# Nanobody design against a bacterial integrase

The target is a bacterial integrase, or possibly one domain of it. The binder is a nanobody of 118 residues.

Target sequence: MSLPGQKTTTSSIDWDDFKSLIFKLERDKNYKYCLLIATGVFTGLRISDLLQLRWCQFDDTNYLNVVEKKTKKPRKIKINPDLLDLIERIQVKMEITDTSQYIFLNRYGTKPIDRSWVNVNLKKIFKKYKIEVEGNVSTHMFRKTLGNRILKLNNYSNESIVLLNSIFQHSSIQLTKVYLGIKEREIMGVYDSLHL

Starting nanobody: QVQLQESGGGLVQAGGSLRLSCAASGSISSYNIMGWYRQAPGKEREFVAAITWGGTAGYADSVKGRFTISRDNAKNTVYLQMNSLKPEDTAVYYCAVRRRFSSEYPYWGQGTQVTVSS

In silico complex, binder last:
Amino acid sequence: MSLPGQKTTTSSIDWDDFKSLIFKLERDKNYKYCLLIATGVFTGLRISDLLQLRWCQFDDTNYLNVVEKKTKKPRKIKINPDLLDLIERIQVKMEITDTSQYIFLNRYGTKPIDRSWVNVNLKKIFKKYKIEVEGNVSTHMFRKTLGNRILKLNNYSNESIVLLNSIFQHSSIQLTKVYLGIKEREIMGVYDSLHL
Amino acid sequence: QVQLQESGGGLVQAGGSLRLSCAASGSISSYNIMGWYRQAPGKEREFVAAITWGGTAGYADSVKGRFTISRDNAKNTVYLQMNSLKPEDTAVYYCAVRRRFSSEYPYWGQGTQVTVSS
């Protein structure tokens, strides 16, 4: 828990830093976290659903179908060709022969890695590659990174917020705005726009 | 239909080298992954190496650092350069192709014998 008045929001990853990190993780043969971060950002899945992904859920249809644990709602996610290429490369590099297996296995190969261990390793990875963020490094940053990228590409339009609400399956538009920090940014920008 | 033709097998002394080739023909546009498998007498067929259309390669632990897979997409041909050969590498080597993300290889070549003498 943070102290009162401290900033406690999970940060997003700068898009250029995200691309650089994915490249470096693949180069350095950290395939598990390369895929975890890339797939998490490109799909916007909650970590509990992300960790349950199996290799066979990806195919040439360019779609991923998932039933989210939290909402029980089906999601159909269009998979970016760059992500499909990355999954293909890493599947070959990891010598995966049983595609029914989980992608993100623990060290014993018995079940998916747990969220707390992912959080520990993300902090180590961000320190190792010197990725600067303003808030906490955690598994929550993947969805925020996607959200902030989509907002930026669409000039922060209200339409993009509505689309993100649907993608994130939030119960209200206000929840999506809070999640992405939109209100805080708007307020701070108002102060900066004041000129004498 | 897809047809695969291996070549380049033979007899070689331990420590020597061989280069295998496999040319693919037919309706190959969907079969982006090309691979090499091998089968020694009395053993199950085992993975050796695979390569994506873009040139990304994967290797079995037993051949890493000694074998190199490559491809020429204009010729629809995959190669396996085998260096520092050991008697344990003696097997029939098979070329195979599959779709991206598939675990199944629907098309296989006839195989080429590699024999490494001590």
């Amino acid at each position: 828990m943070s102290l009162p008045g401290q900033k406690t929001t999970t940060s997003s990853i700068d898009w250029d830093d995200f691309k650089s990190l994915i490249f470096k993780l693949e180069r350095d043969k950290n395939y598990k976290y390369c895929l975890l971060i890339a797939t998490g950002v490109f799909t916007g899945l909650r970590i509990s659903d992300l960790l349950q992904l199996r290799w066979c859920q990806f195919d040439d249809t360019n779609y991923l179908n998932v039933v989210e644990k939290k909402t029980k709602k089906p999601r159909k996610i269009k998979i970016n060709p760059d992500l499909l290429d990355l999954i293909e490369r890493i599947q070959v590099k990891m010598e995966i022969t049983d595609t029914s297996q989980y992608i993100f296995l623990n060290r014993y190969g018995t079940k998916p890695i747990d969220r707390s261990w992912v959080n520990v390793n993300l902090k180590k990875i961000f320190k190792k590659y010197k990725i600067e963020v303003e808030g906490n490094v955690s598994t929550h940053m993947f969805r925020k990174t996607l959200g902030n990228r989509i907002l930026k590409l669409n000039n922060y339009s209200n339409e993009s917020i509505v689309l993100l609400n649907s993608i994130f399956q939030h119960s209200s538009i206000q929840l999506t705005k809070v999640y992405l920090g939109i209100k805080e940014r708007e307020i701070m920008g108002v102060y900066d726009s004041l000129h004498l | 239909q897809v047809q695969l033709q291996e070549s380049g097998g033979g007899l070689v002394q331990a420590g020597g080298s061989l280069r295998l080739s496999c040319a693919a023909s037919g309706s190959i546009s969907s079969y982006n992954i090309m691979g090499w498998y091998r089968q020694a007498p009395g053993k199950e067929r085992e993975f050796v190496a695979a390569i994506t259309w873009g040139g990304t390669a994967g290797y079995a632990d037993s051949v890493k650092g000694r074998f190199t897979i490559s491809r020429d997409n204009a010729k629809n041909t995959v190669y396996l350069q085998m260096n520092s050969l050991k008697p344990e590498d003696t097997a029939v080597y098979y070329c195979a192709v599959r779709r991206r993300f598939s675990s199944e290889y629907p098309y296989w070549g006839q195989g080429t014998q590699v024999t490494v003498s001590s």

Residues are numbered sequentially along each chain, without an antibody numbering scheme. All complexes here are modelled, and all binding outcomes are predicted from them rather than measured.

The site centres on a target helix carrying Leu84, Asp85, Ile87, Glu88, Arg89, Gln91, Val92 and Lys93. Beside it lie two loop segments, Phe58 to Asp60 and Glu95 to Ser100. Each mutant is built from the best design so far and compared with it.

## CDR3 and CDR1 near the target's Phe58–Asp60 loop

The mutant with Phe101→Tyr and Ser103→Val in CDR3 is predicted to lose much of its affinity. In the starting nanobody, Phe101 nestles against target Phe58, Asp59, Leu84, Ile87 and Glu88, while Ser103 rests on target Thr99. The mutant cannot be placed reliably on the target. An added hydroxyl may fit poorly in the partly hydrophobic site around Phe101, but the valine could also be responsible. Neither is kept.

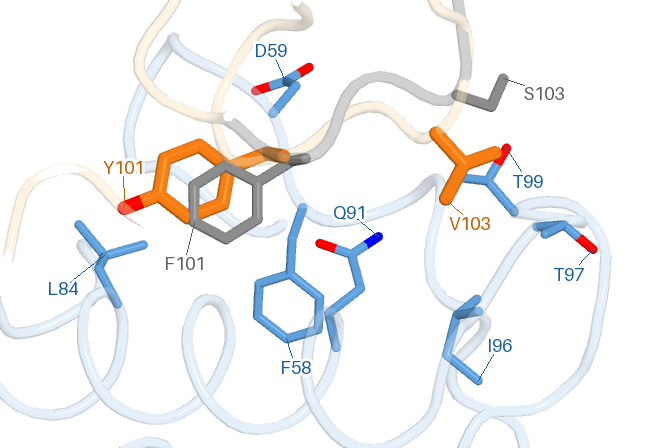
Phe101→Tyr and Ser103→Val near target Phe58, Leu84 and Thr99, with old side chains gray, new ones orange and target residues blue. Only one of the repeated predictions is pictured each time, with dashes for its possible hydrogen bonds; a bond that most other predictions lack is treated as absent in the text.

Next is Tyr31→Arg in CDR1, which helps predicted binding. The tyrosine has no lasting contact with the target, whereas arginine lies against target Asp60, and the binder's Arg100 gains a salt bridge to the same aspartate. A long, positive side chain plausibly suits this acidic edge. Arg31 is carried forward.

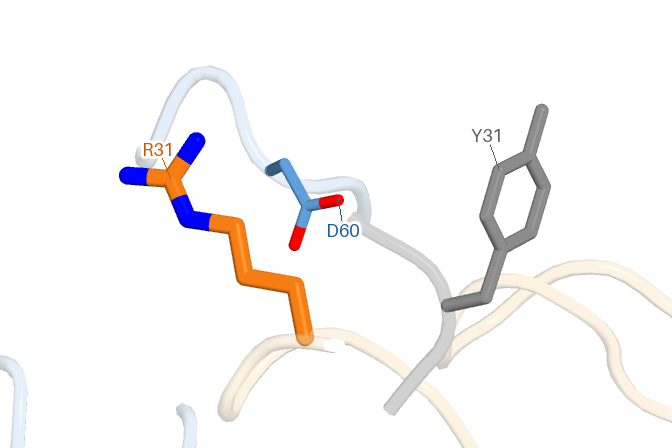
Tyr31→Arg beside target Asp60, with the old binder laid onto the new pose.

## CDR1 and CDR2 along the target helix

With Thr56→Ser and Tyr59→Gln in CDR2, computed binding strength stays about the same. Thr56 leans on target Arg89 and Lys93, and serine, one methyl smaller, retains only Arg89. Position 59 just grazes target Glu95 either way. The binder's Ile33 picks up a contact with target Val92, which may offset the loss. The best design so far is unchanged.

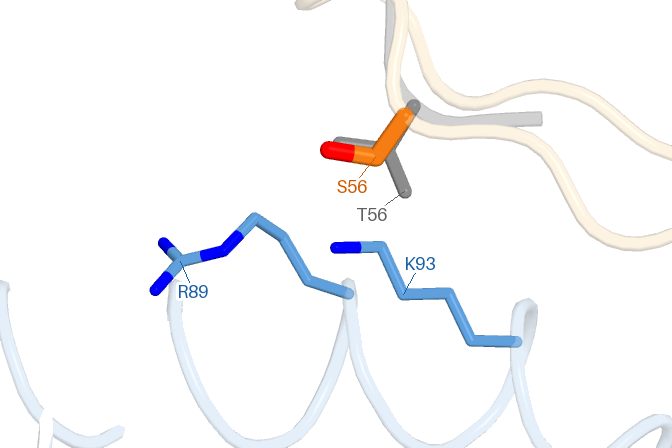
Thr56→Ser beside target Arg89 and Lys93.

The mutant with Ile33→His in CDR1 and Tyr59→Asn in CDR2 is expected to lose affinity. Histidine keeps the isoleucine's packing against target Glu88 and adds a hydrogen bond to it, while position 59 remains marginal to target Glu95. The contacts alone do not explain the loss, though burying a polar ring may cost more than the bond returns. Both replacements are dropped.

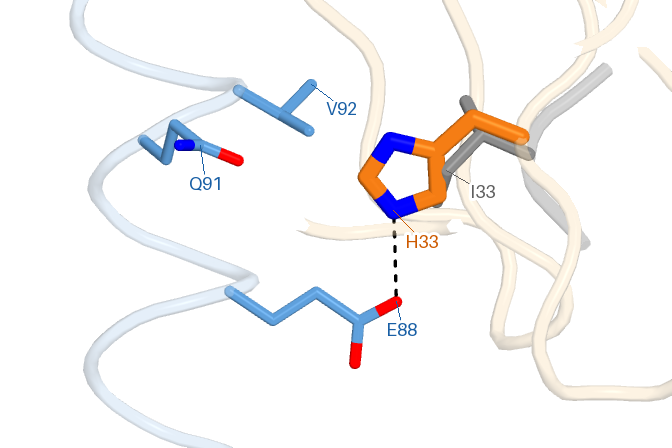
Ile33→His near target Glu88, Gln91 and Val92.

Ile33→Thr on its own hurts predicted binding badly. The smaller, more polar threonine scarcely reaches target Glu88. The binder's arginines also rearrange: Arg31 leaves target Asp60 for a salt bridge with target Asp85, Arg99 loses its salt bridge to Asp60, and Arg100 settles against that aspartate. Isoleucine's nonpolar bulk seems to help seat the nanobody on the helix, and it stays.

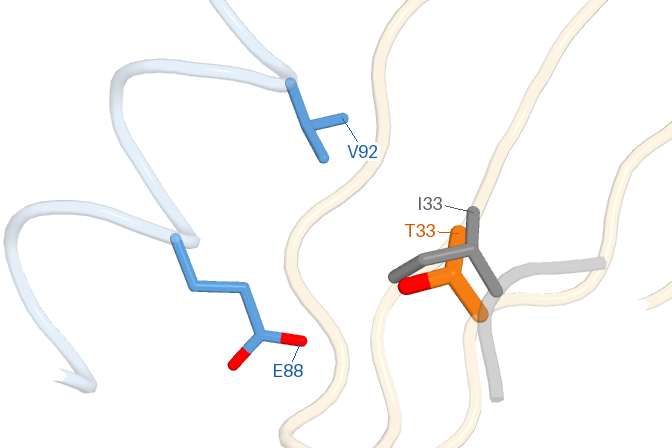
Ile33→Thr near target Glu88 and Val92.

For Ala50→Met with Tyr59→Arg, both in CDR2, modelled binding grows stronger. Alanine only brushes target Val92, but methionine extends across target Val92, Glu95 and Ile96. Arg59, like the tyrosine, hardly meets target Glu95. Elsewhere, the binder's Arg31 forms a salt bridge with target Asp60, Phe47 reaches target Thr97, and Arg98 hydrogen-bonds to target Gln91. Filling space with flexible, nonpolar methionine is a likely explanation, although the arginine's charge may contribute. Both are carried forward.

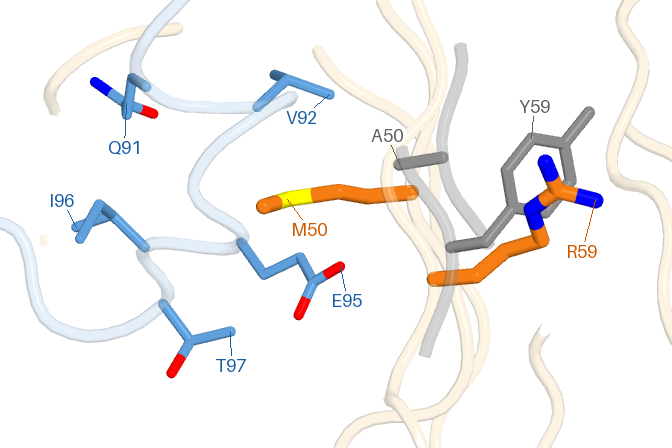
Ala50→Met and Tyr59→Arg near target Val92, Glu95 and Ile96.

## CDR2 and CDR3 facing target Asp60 and Glu88

The mutant with Trp53→Arg in CDR2 and Arg99→Pro in CDR3 is predicted to gain affinity. Trp53 makes no persistent contact, and Arg53 only skims target Glu88. Proline gives up Arg99's salt bridge to target Asp60. The binder's Arg31 also loses its bridge there, and Arg98 loses a hydrogen bond to the backbone of target Ile96. These contacts do not account for the gain. Proline might stiffen CDR3, or Arg53 might be attracted to the acidic surface from a distance. The pair joins the best design so far.

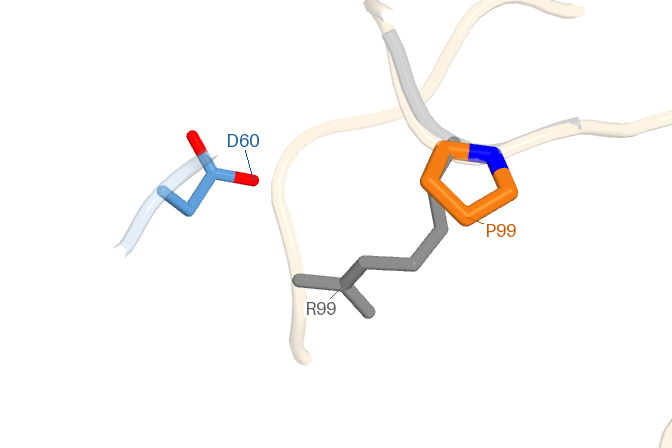
Arg99→Pro beside target Asp60.

Consider Thr52→Lys in CDR2 with Arg100→Tyr in CDR3, a pair that sharply weakens predicted binding. Thr52 fits against target Glu88 and Val92. Arg100 forms salt bridges with target Asp60, Asp85 and Glu88, and its backbone hydrogen-bonds to target Gln91. The mutant has no dependable modelled placement. Tyrosine cannot balance that cluster of negative charge, and lysine may crowd the helix, but their effects cannot be separated. Both are discarded.

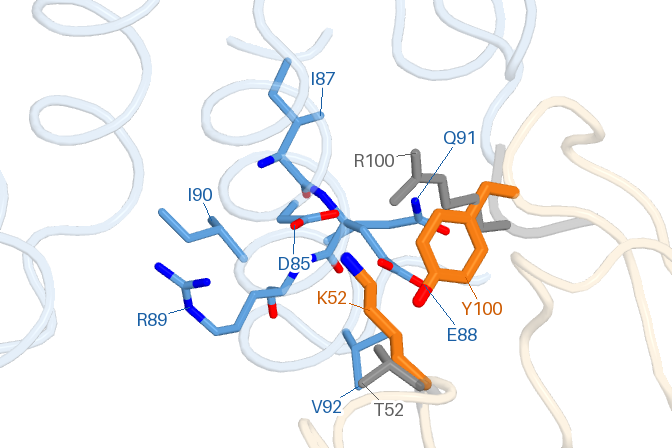
Arg100→Tyr and Thr52→Lys near target Asp85, Glu88 and Val92, with the mutant laid onto the earlier design's pose.

## Around target Val92 and Asp60

With Thr56→Gly in CDR2, computed binding strength falls steeply. Threonine now lies against target Arg89, Val92 and Lys93, and glycine has only glancing contact with them. The binder's Ile33 gains packing on target Glu88, but the backbones of Arg100 and Phe101 lose their hydrogen bonds to target Gln91 and Thr99, respectively. Losing the side chain, and perhaps loosening the loop, appears to unsettle the wider interface. Thr56 is retained.

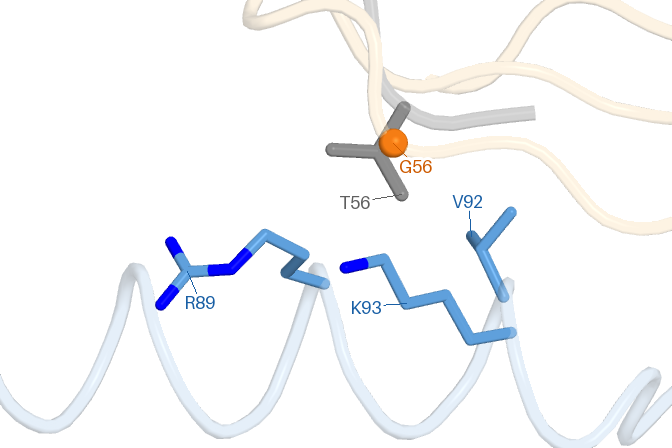
Thr56→Gly beside target Arg89, Val92 and Lys93.

The mutant with Arg31→Ile in CDR1 and Ala57→Leu in CDR2 is expected to bind far more weakly. Arg31's light touch on target Asp60 disappears, and leucine engages target Val92 no more than alanine does. The binder's Ile33 slips off Val92, and Arg100 loses both its salt bridge to Asp60 and its backbone bond to target Gln91. Either the missing charge or the added bulk could shift the binder. Neither replacement is adopted.

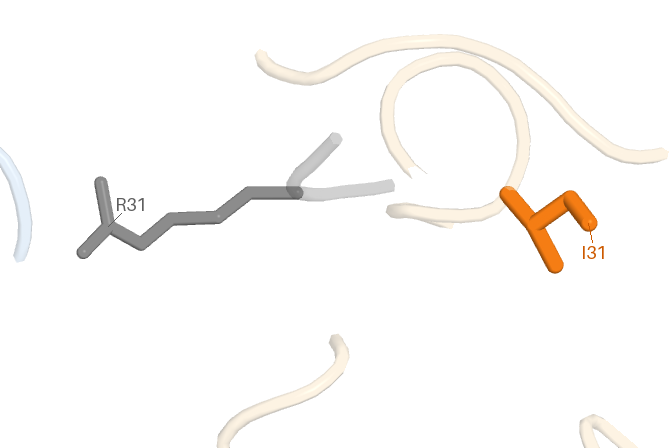
Arg31→Ile, with the old binder laid onto the new pose and no target residue close enough to be drawn.

Thr56→Val in CDR2 makes little difference to predicted binding. Valine has nearly the shape of threonine and covers the same target residues, Arg89, Val92 and Lys93. This suggests that the position supplies compact packing and does not need a hydroxyl. The best design so far keeps threonine.

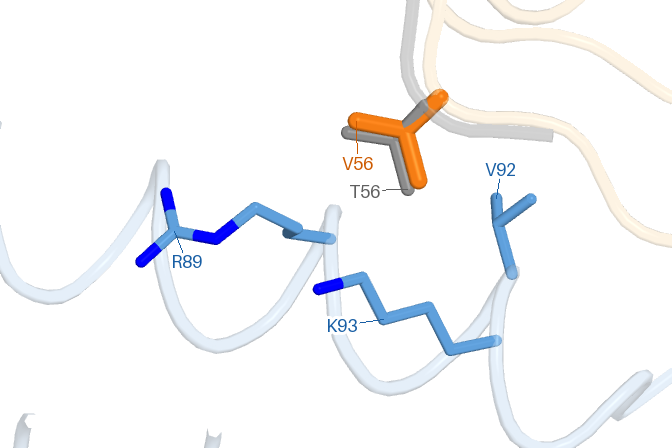
Thr56→Val beside target Arg89, Val92 and Lys93.

For Ser30→Ala with Arg31→Lys in CDR1, modelled binding strength holds roughly steady. Position 30 has no consistent target contact in either form. Lys31 rests against target Asp60, which arginine only grazes. Either long, positive side chain seems acceptable here, and the pair is not taken forward.

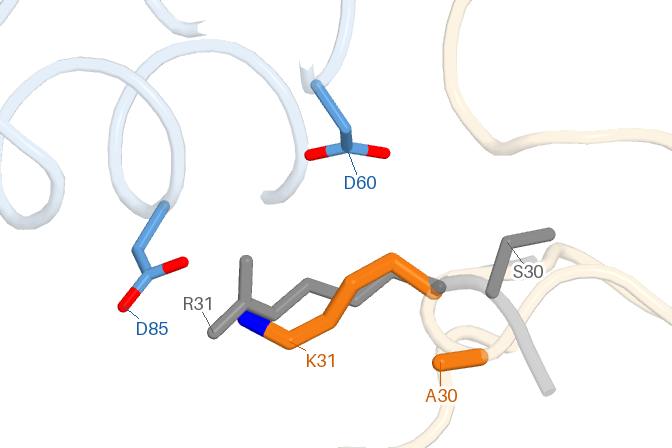
Arg31→Lys and Ser30→Ala near target Asp60 and Asp85.

The mutant with Ile33→Val in CDR1 and Thr56→Gln in CDR2 is predicted to lose a great deal of affinity. Ile33 presses on target Val92, whereas the shorter valine only brushes target Glu88. Gln56 keeps target Arg89 and Val92 but misses Lys93. The binder's Phe47 and Met50 come away from target Glu95, and Thr52 from Val92, despite a new hydrogen bond from Ser29 to target Asp60. The result fits a need for bulk at position 33, though glutamine may share the blame. Both are set aside.

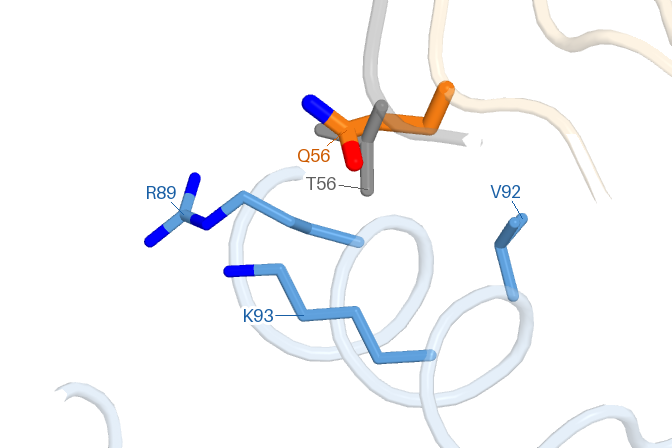
Thr56→Gln beside target Arg89, Val92 and Lys93.

Take Met50→Ala with Ala57→Thr in CDR2, which greatly reduces predicted binding. Methionine's packing on target Val92, Glu95 and Ile96 shrinks to a faint contact with Val92. Thr57 only skims target Val92 and Lys93. The binder's Arg100 and Phe101 again lose their backbone bonds to target Gln91 and Thr99. This supports a space-filling role for Met50, without excluding harm from a larger residue at 57. Neither replacement is kept.

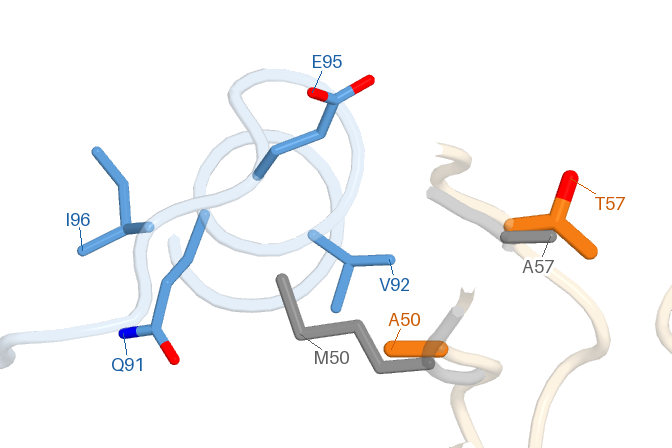
Met50→Ala and Ala57→Thr near target Val92, Glu95 and Ile96.

## CDR3 beside target Thr99

With Ser103→Lys in CDR3, computed binding strength is essentially unchanged. Both residues hydrogen-bond to target Thr99 through their backbone, which probably explains why such a different side chain is tolerated. Ser103 stays.

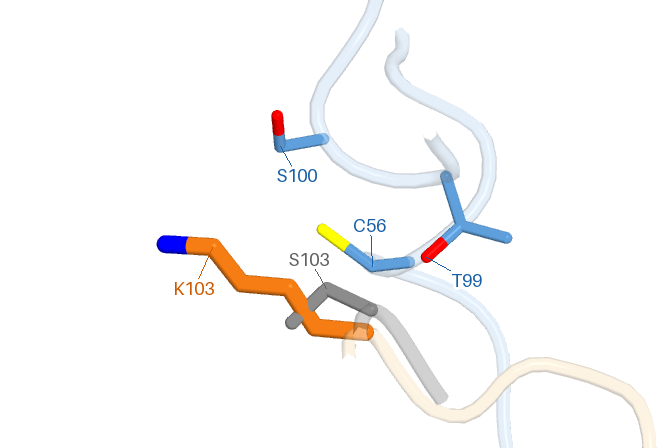
Ser103→Lys near target Cys56, Thr99 and Ser100.

## The interface as a whole

The best design overall carries Tyr31→Arg, Ala50→Met, Trp53→Arg, Tyr59→Arg and Arg99→Pro. It is predicted to bind far better than the starting nanobody, and its interface is modelled with confidence.

Final nanobody: QVQLQESGGGLVQAGGSLRLSCAASGSISSRNIMGWYRQAPGKEREFVAMITRGGTAGRADSVKGRFTISRDNAKNTVYLQMNSLKPEDTAVYYCAVRPRFSSEYPYWGQGTQVTVSS

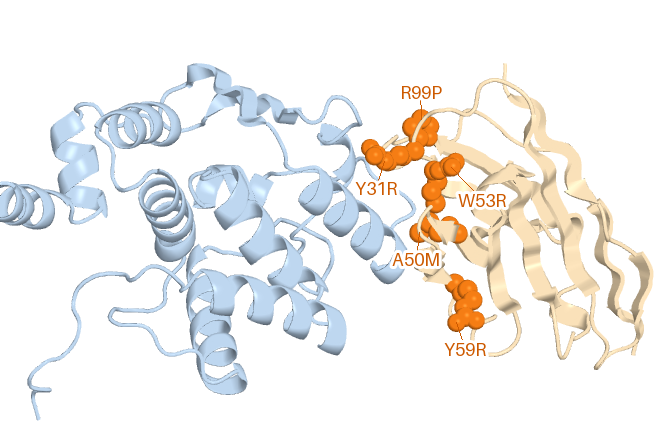
The final complex, with the target pale blue, the binder pale orange and side chains that differ from the start as orange spheres.

The predictions favor close packing around target Val92. On the binder, that means isoleucine at 33, a long nonpolar side chain such as methionine at 50, and compact residues at 52 and 56, with threonine or valine serving at 56. Framework residues Phe47 and Lys64 extend this surface, packing against and forming a salt bridge with target Glu95, respectively.

They also favor positive charge facing target Asp60, Asp85 and Glu88, supplied by Arg100 and by arginine or lysine at 31. Phe101 occupies the patch around target Phe58, Leu84 and Ile87, while the backbone of binder residues 101 to 103 bonds to target Thr99. The case for Arg100, Phe101, Thr52 and Met50 rests on their contacts and on paired replacements, as does the less clear case for Arg53, Arg59 and Pro99.

The clearest things to avoid are a small polar residue at 33 and glycine at 56. Enlarging Ala57 also calls for caution, since both mutants that do so fare poorly in the predictions, each alongside another replacement.